# Fitting a minibinder to a transposase zinc-ribbon protein

The surface covered by this binder was mostly helical, with aromatic and aliphatic side chains bordered by acidic and amide groups. It belonged to a transposase zinc-ribbon domain-containing protein from Bacteroidota, and the 67-residue minibinder met it mainly through its first and third helices. All structures and binding effects described here were predicted by computation, not measured in a laboratory.

Target sequence: MNEFKVYYNFFDEEEFCVQILKNIRQQQGVVCKKCENETHYWKNDKKKFECKKCNYRTSLKKDTIMENSNLPLQYWLSVIVYLNTTGENISALNLQKKLGHNRYEPIWLMLKKIKKISKTDLLNQISIIEHGKNNNLSLKKLK

Starting binder: QEEEEEEEEEEKKEAKQFFQNLISNFSKDSLKEIKKILEKLLKKSGSKGMRPFLMILIFFLNLILKQ

Backbone model:
Amino acid sequence: MNEFKVYYNFFDEEEFCVQILKNIRQQQGVVCKKCENETHYWKNDKKKFECKKCNYRTSLKKDTIMENSNLPLQYWLSVIVYLNTTGENISALNLQKKLGHNRYEPIWLMLKKIKKISKTDLLNQISIIEHGKNNNLSLKKLK
Amino acid sequence: QEEEEEEEEEEKKEAKQFFQNLISNFSKDSLKEIKKILEKLLKKSGSKGMRPFLMILIFFLNLILKQ
């Protein structure tokens, strides 16, 4: 059985985590909130998608469960993968200790958001479920 | 023990480079075939060093392929 530490250290480079999330969002298709255009430039220096039609910029985390979080992507990705690949359960207090994070509430909120998704629905949460919580992601998945 | 840690670090580096190459360069059809190969390796592997990296790779391939 693998320790959480192996998963945590796999995501220890922020740029690697950014590339993972960027590529997932590109594969799912980024849709401009302003004009609904579906083609974007990737602005690596800003970590944002820029609409080719109207130049509106969509942040990397927009419409994901991570959107309003200041926690590192390392925390998010390592916990998501750990819980979904190992089947282990972890309390917010124990997770806070494993992450070495000094505030309980952000960790509890992160874990709550991750656990709210069944294993079979995790794909929707990374892909932009935050604003489409009324089953929008399920409709996209059917297409 | 020091050899195990160095081997784990090398395996981590290889897995990360492999994954970055996959997500940057391959079509969904190619990624489906690569996923099958990784799943076969996971079944054969009793190796403690590679198993978590294979599970991580397969997890993200599942995310990419199921949209």
């Amino acid at each position: 059985m693998n320790e959480f530490k192996v998963y945590y250290n796999f995501f220890d480079e922020e740029e690697f985590c950014v590339q993972i999330l960027k590529n997932i969002r590109q594969q799912q298709g980024v849709v401009c909130k302003k004009c609904e255009n579906e083609t974007h430039y990737w602005k690596n220096d800003k970590k944002k998608f820029e609409c080719k039609k109207c130049n509106y910029r969509t942040s990397l985390k927009k419409d994901t469960i991570m959107e309003n979080s200041n926690l590192p992507l390392q925390y998010w990705l390592s916990v998501i993968v750990y819980l979904n690949t190992t089947g282990e359960n972890i309390s917010a207090l124990n997770l806070q200790k494993k992450l070495g994070h000094n505030r309980y509430e952000p960790i509890w909120l992160m874990l709550k958001k991750i656990k709210k998704i069944s294993k079979t629905d995790l794909l929707n949460q990374i892909s932009i479920i935050e604003h489409g919580k009324n089953n929008n992601l399920s409709l996209k998945k059917l297409k | 023990q020091e050899e195990e840690e160095e081997e784990e670090e090398e395996e981590k580096k290889e897995a990360k480079q492999f994954f970055q190459n996959l997500i940057s360069n391959f079509s969904k059809d190619s990624l489906k075939e690569i996923k099958k190969i990784l799943e076969k390796l996971l079944k054969k592997s009793g190796s403690k060093g590679m198993r978590p990296f294979l599970m991580i790779l397969i997890f993200f391939l599942n995310l990419i392929l199921k949209q």

Each round made substitutions in the parent, meaning the best design up to that point, and was compared with it.

## The aromatic center of the interface

In round 1, following K28W/F59A, predicted binding to the target was greatly reduced. Binder Lys28, in helix 2, had only grazed target Gln27, whereas Phe59, in helix 3, had rested against target Ile80, Val81, Asn84, Thr85 and Leu122. The variant could not be placed on the target with confidence, so its contacts were unknown. Shrinking a well-packed ring to a methyl group was a plausible cause, but the bulky tryptophan could also have contributed. The starting design remained the parent.

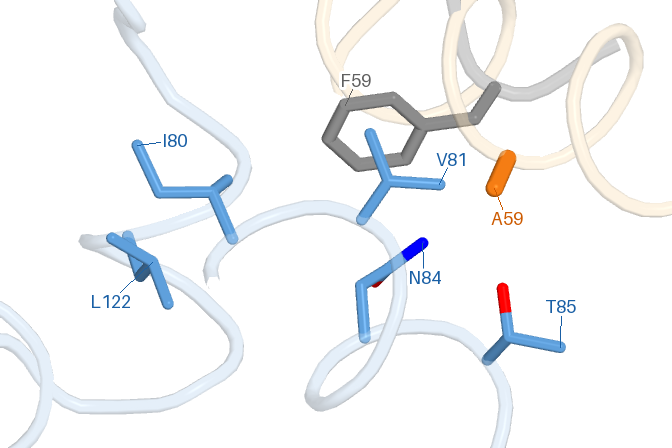
F59A beside target Ile80, Val81, Asn84, Thr85 and Leu122, with the old side chain gray, the new one orange and target residues blue. Only one of the repeated predictions is pictured each time, with dashes for its possible hydrogen bonds; a bond that most other predictions lack is treated as absent in the text.

In round 2, grafting F19L onto the parent greatly improved its predicted grip on the target. Phe19, in binder helix 1, had lain against target Phe16 and Ile20; leucine kept Ile20 and exchanged Phe16 for Phe10. Nearby, binder Ala15 came to touch target Phe10, while Ile23 gained packing with target Ile20 and a backbone hydrogen bond to target Gln27. The smaller side chain probably let the helix settle more closely along the surface. This design became the parent.

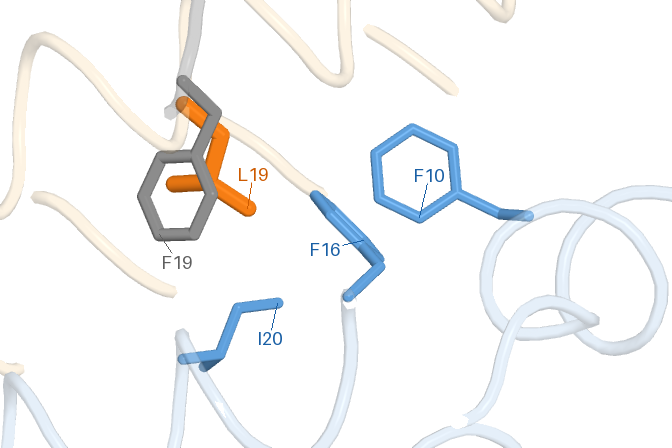
F19L among target Phe10, Phe16 and Ile20.

In round 3, the computed affinity after F53M decreased relative to the parent. Phe53, in binder helix 3, had covered target Val6 and Phe10, but methionine reached only Phe10. Both side chains are hydrophobic, which suggested that the broad, rigid ring spanned this patch better than a flexible chain did. Phe53 was retained.

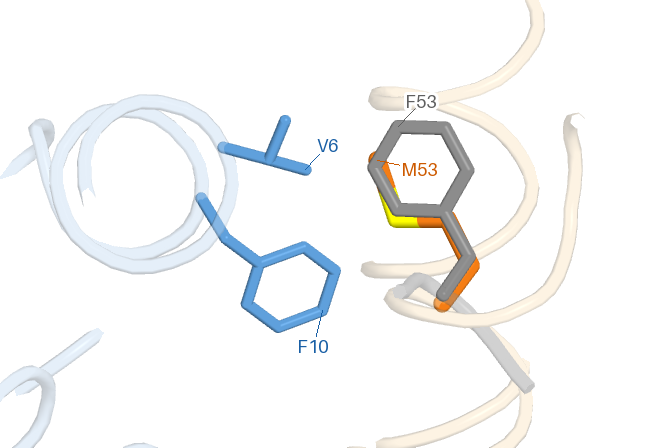
F53M next to target Val6 and Phe10.

Round 4, L19I, strongly destabilized the modelled complex. Isoleucine kept leucine's contact with target Phe10 but lost Ile20, and binder Phe60 lost target Ile24. New contacts from binder Lys16 to the target Phe10 backbone, Phe59 to target Leu123 and Gln67 to target Gln27 evidently did not compensate. Isoleucine is the same size as leucine but branches closer to the backbone. Together with the phenylalanine result, this implied that the site selected for shape as well as hydrophobicity. Leu19 stayed.

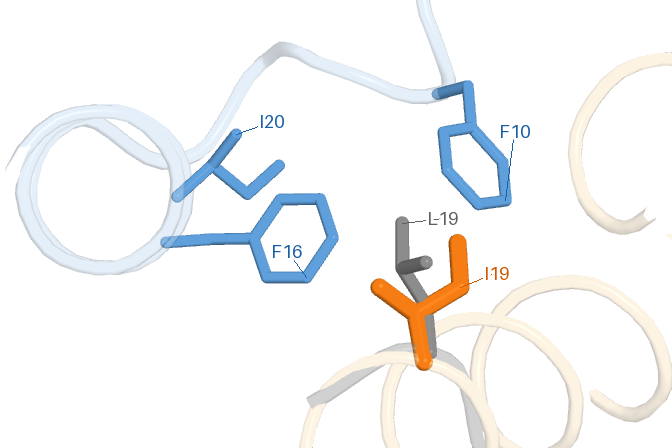
L19I with target Phe10, Phe16 and Ile20.

## The rim and the ends of helix 3

Following I64N in round 5, binding was predicted to be reduced. Ile64, late in binder helix 3, had only brushed target Gln27. Asparagine formed a hydrogen bond with that residue, and the binder shifted on the target. An exposed hydrogen bond often gains little because water offers the same interaction, and the lost hydrophobic side chain may have helped support the helix. The substitution was dropped.

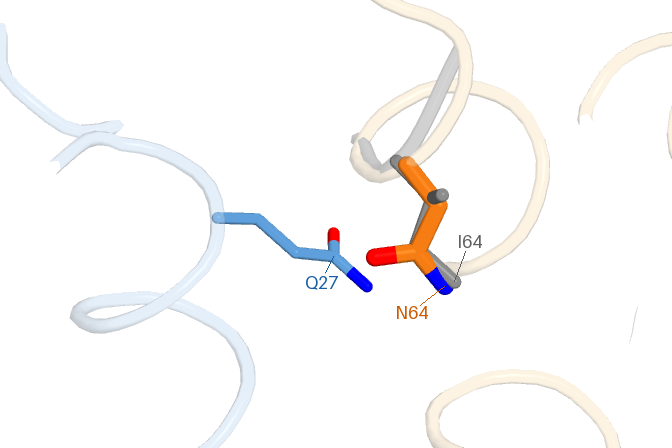
I64N near target Gln27, with the old binder superimposed on the new pose.

In round 6, adding A15L/K66N left the parent's predicted grip about the same. In helix 1, Ala15 had sat against target Phe10, which the larger leucine scarcely reached. In helix 3, Lys66 had leaned on target Leu123, whereas asparagine found no lasting partner; binder Leu63 also lost Leu123. These peripheral contacts appeared dispensable, although opposing effects of the substitutions could not be excluded. Neither was kept.

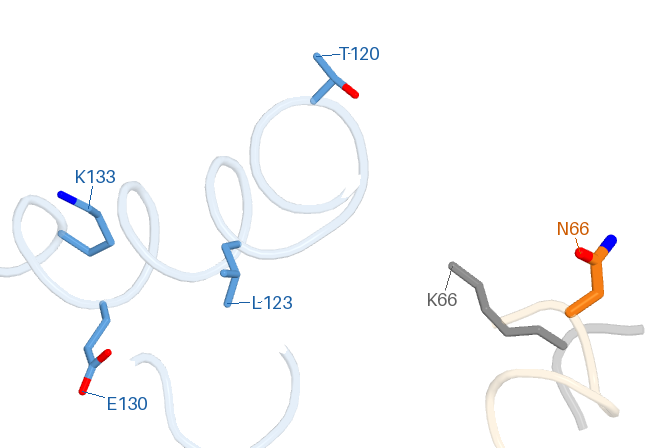
K66N in the neighborhood of target Thr120, Leu123, Glu130 and Lys133.

In round 7, predicted affinity fell with A15E. Like leucine, glutamate made only glancing contact with target Phe10, and binder Phe53 lost target Val6. Since leucine had been tolerated in the preceding pair, charge seemed a likelier problem than size. A carboxylate is a poor neighbor for a phenyl ring, and the target's Asp12 and Glu13 already made this region acidic. Ala15 remained.

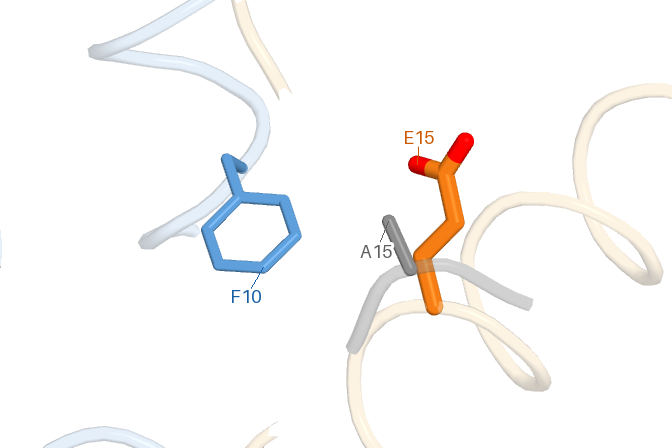
A15E beside target Phe10.

Round 8, P52Y/Q67N, left the computed stability of the complex essentially unchanged. Pro52, early in binder helix 3, had touched target Val6 and Tyr7, and tyrosine extended this to Glu3. Its neighbor Phe53, however, lost target Val6, perhaps offsetting the gain. At the binder's terminal position 67, neither glutamine nor asparagine engaged the target consistently. The parent was kept.

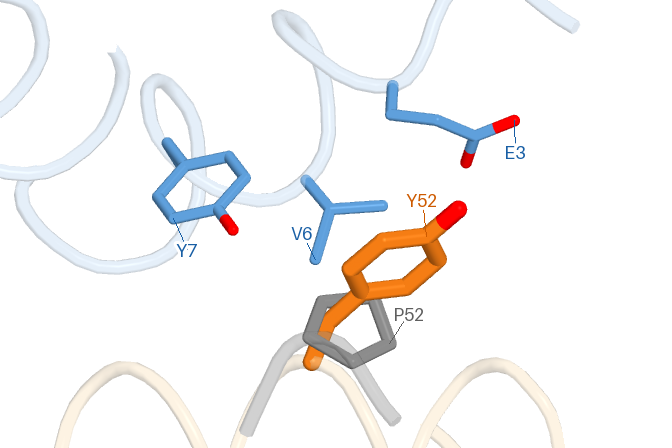
P52Y against target Glu3, Val6 and Tyr7.

Following P52H/Q67I in round 9, predicted binding was enhanced. Histidine covered target Glu3, Val6 and Tyr7, as tyrosine had, and also hydrogen-bonded to Tyr7. Isoleucine gave the previously unengaged terminus a resting place against target Gln27 and Gln28, whose side chains offer methylene groups as well as amides. Either change could have supplied the benefit, since neither was tested alone. Both were carried into the new parent.

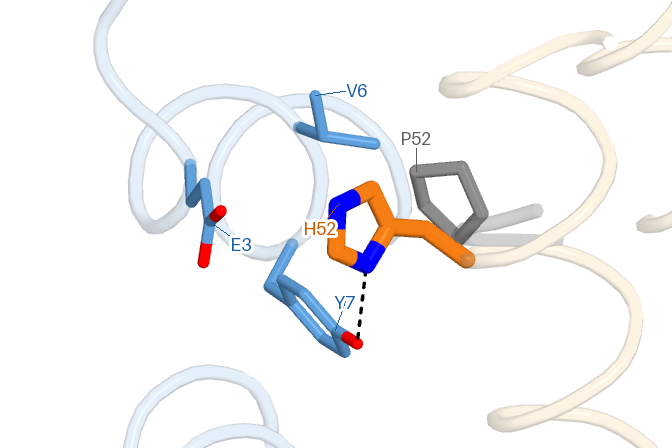
P52H with target Glu3, Val6 and Tyr7.

## Position 63 and the face of helix 1

In round 10, introducing L63F made no appreciable difference to the modelled grip. In this parent, Leu63 of binder helix 3 lay against target Ile24, and phenylalanine did the same. There was apparently room for a ring but no additional partner for it, so leucine was retained.

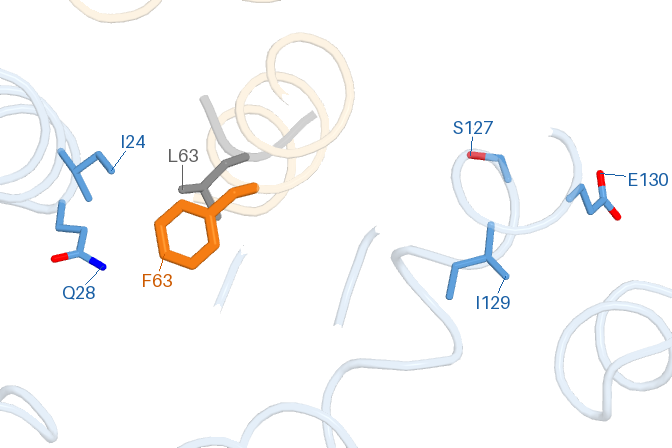
L63F near target Ile24, Gln28, Ser127, Ile129 and Glu130.

In round 11, predicted affinity was maintained after Q20M. Gln20, in binder helix 1, had rested on target Phe16; methionine preserved that contact and added target Gln19. The similar outcomes suggested that a long, flexible side chain served here with or without an amide. The parent did not change.

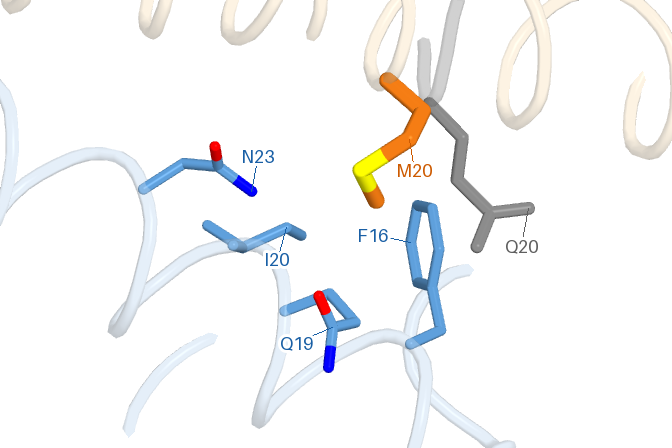
Q20M alongside target Phe16, Gln19, Ile20 and Asn23.

Round 12, K12F/Q20V, destabilized the predicted complex. Binder Lys12, in helix 1, had combined a salt bridge to target Asp12, a hydrogen bond to the target Asn9 backbone and packing against target Phe10. Phenylalanine touched Asn9 and Phe10 but could make neither polar interaction. Valine at position 20 still met target Phe16. Losing the lysine's polar contacts was a reasonable explanation, although valine is also less favorable in a helix, and the effects were not separated. Both substitutions were discarded.

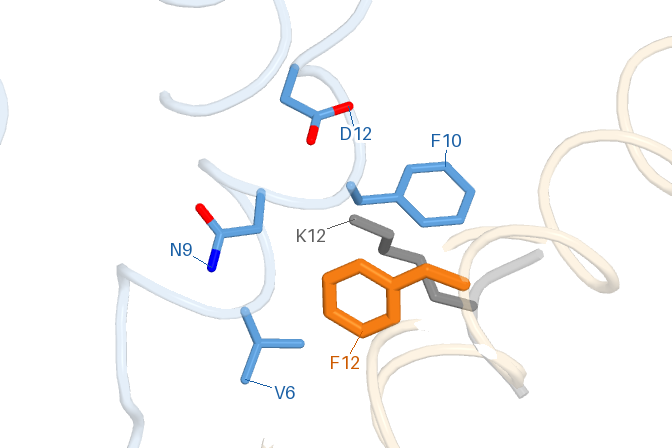
K12F beside target Val6, Asn9, Phe10 and Asp12.

Following I23K in round 13, computed binding was weakened. Ile23, in binder helix 1, had packed against target Ile20 and Asn23 while its backbone hydrogen-bonded to target Gln27. Lysine kept only Asn23, though binder Phe59 gained target Leu122. A charged side chain was probably ill suited to covering the hydrophobic Ile20, and the backbone bond may have depended on that packing. Ile23 stayed.

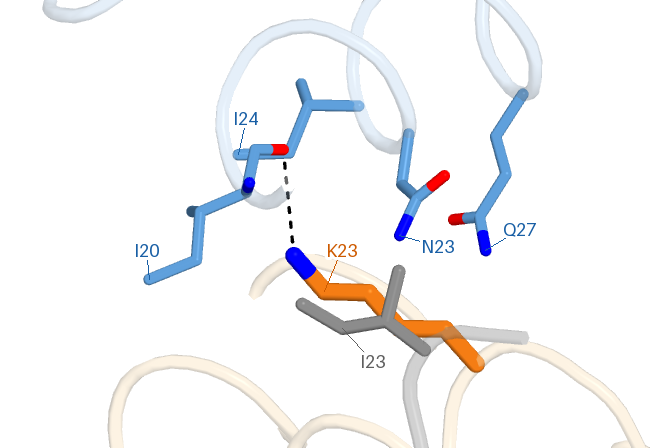
I23K among target Ile20, Asn23, Ile24 and Gln27.

## Around target Gln27 and along helix 3

In round 14, grafting I64L onto the parent left its expected grip much as before. Leucine, like isoleucine, just skimmed target Gln27. Set beside the asparagine result, this suggested that hydrophobic character mattered more than branching here, possibly for the binder's own packing. Isoleucine was kept.

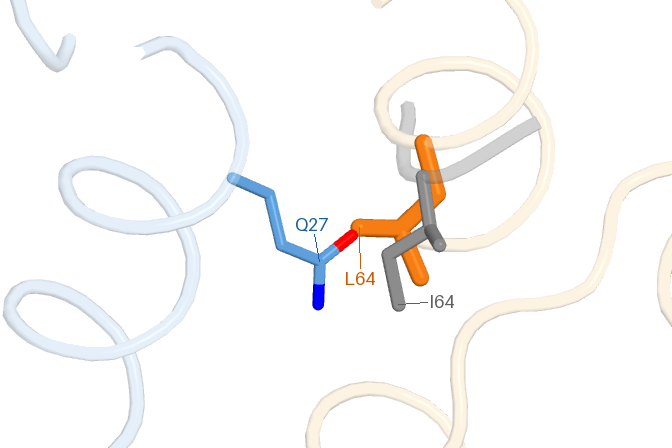
I64L next to target Gln27.

In round 15, modelled affinity held steady with K66S. In this parent, binder Lys66 touched and hydrogen-bonded to target Asn124, whereas serine made only a faint contact with target Leu137. Consistent with the earlier asparagine variant, the lysine seemed to contribute little, perhaps because it was flexible and exposed to water. The substitution was not adopted.

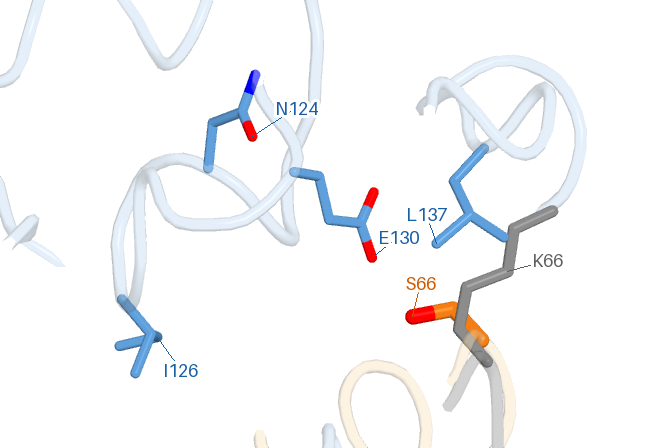
K66S with target Asn124, Ile126, Glu130 and Leu137.

Round 16, I23L, left the predicted complex about as stable as the parent's. Leucine reproduced the packing against target Ile20 and Asn23 and the backbone hydrogen bond to target Gln27. Unlike position 19, this site accepted either isomer, which supported the inference that lysine had lacked the necessary hydrophobic character. The parent stood.

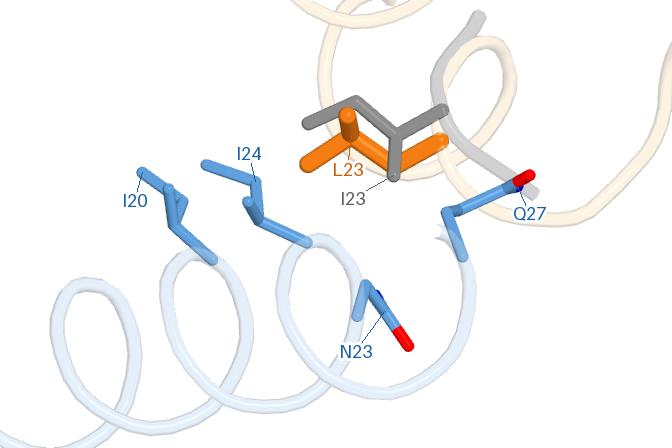
I23L among target Ile20, Asn23, Ile24 and Gln27.

Following Q20M/F59H in round 17, predicted binding was sharply reduced. Methionine again touched target Phe16 and Gln19, and because it had been neutral alone in this parent, the evidence pointed to histidine. Phe59 had covered target Val81, Asn84 and Thr85; histidine lost Thr85. At the ends of the same helix, binder His52 lost its hydrogen bond to target Tyr7 and Ile67 lost target Gln27. The smaller, polar ring probably seated the whole helix less well. Neither change was kept.

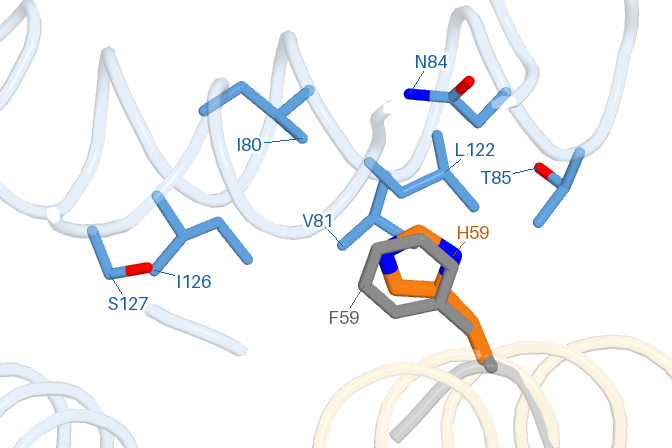
F59H near target Ile80, Val81, Asn84, Thr85, Leu122, Ile126 and Ser127.

In round 18, placing L63V in the parent left its computed grip roughly unchanged. Valine still met target Ile24, although the binder shifted its position. With valine, leucine and phenylalanine performing alike, this site appeared tolerant of hydrophobic side chains of different sizes. Leu63 was retained.

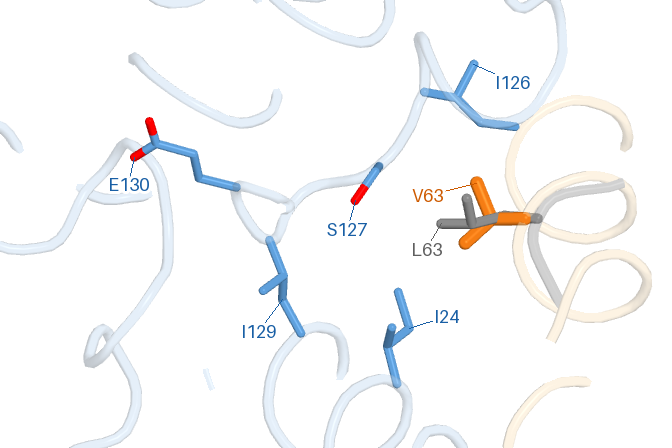
L63V near target Ile24, Ile126, Ser127, Ile129 and Glu130.

## What the target asked of a binder

The best design overall came from round 9 and carried F19L/P52H/Q67I. Its interface was modelled with confidence, and it was predicted to bind far better than the starting design.

Final binder: QEEEEEEEEEEKKEAKQFLQNLISNFSKDSLKEIKKILEKLLKKSGSKGMRHFLMILIFFLNLILKI

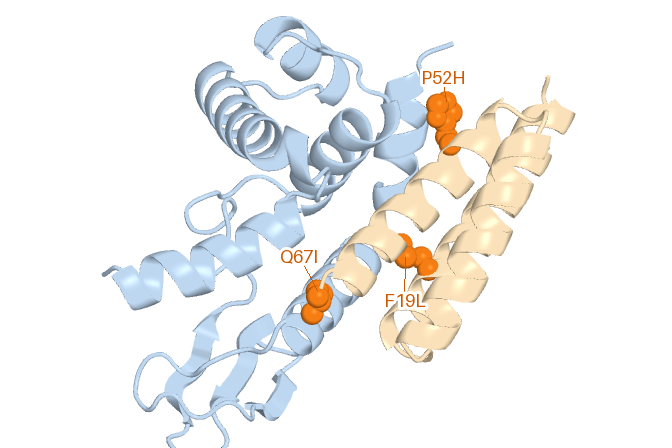
The final complex, with the target pale blue, the binder pale orange and side chains that differ from the start as orange spheres.

The predictions favored a closely fitted hydrophobic center. Binder position 19 called for leucine against target Phe10 and Ile20, position 23 for isoleucine or leucine against target Ile20, and positions 53 and 59 for phenylalanine over the target's Val6/Phe10 and Val81/Thr85 patches. Binder Ile56 and Phe60 also packed into this center but were never varied.

At the rim, the predictions favored His52 by target Tyr7 together with Ile67 by target Gln27 and Gln28, and an aliphatic residue at position 64. Binder Lys12 and Lys16 complemented the acidic edge around target Asp12, although neither was tested alone. Position 20 accepted methionine, and positions 63 and 66 allowed more variety.

The changes to avoid, according to these predictions, were phenylalanine or isoleucine at 19, glutamate at 15, lysine at 23, methionine at 53, asparagine at 64 and, most likely, a small or polar side chain at 59.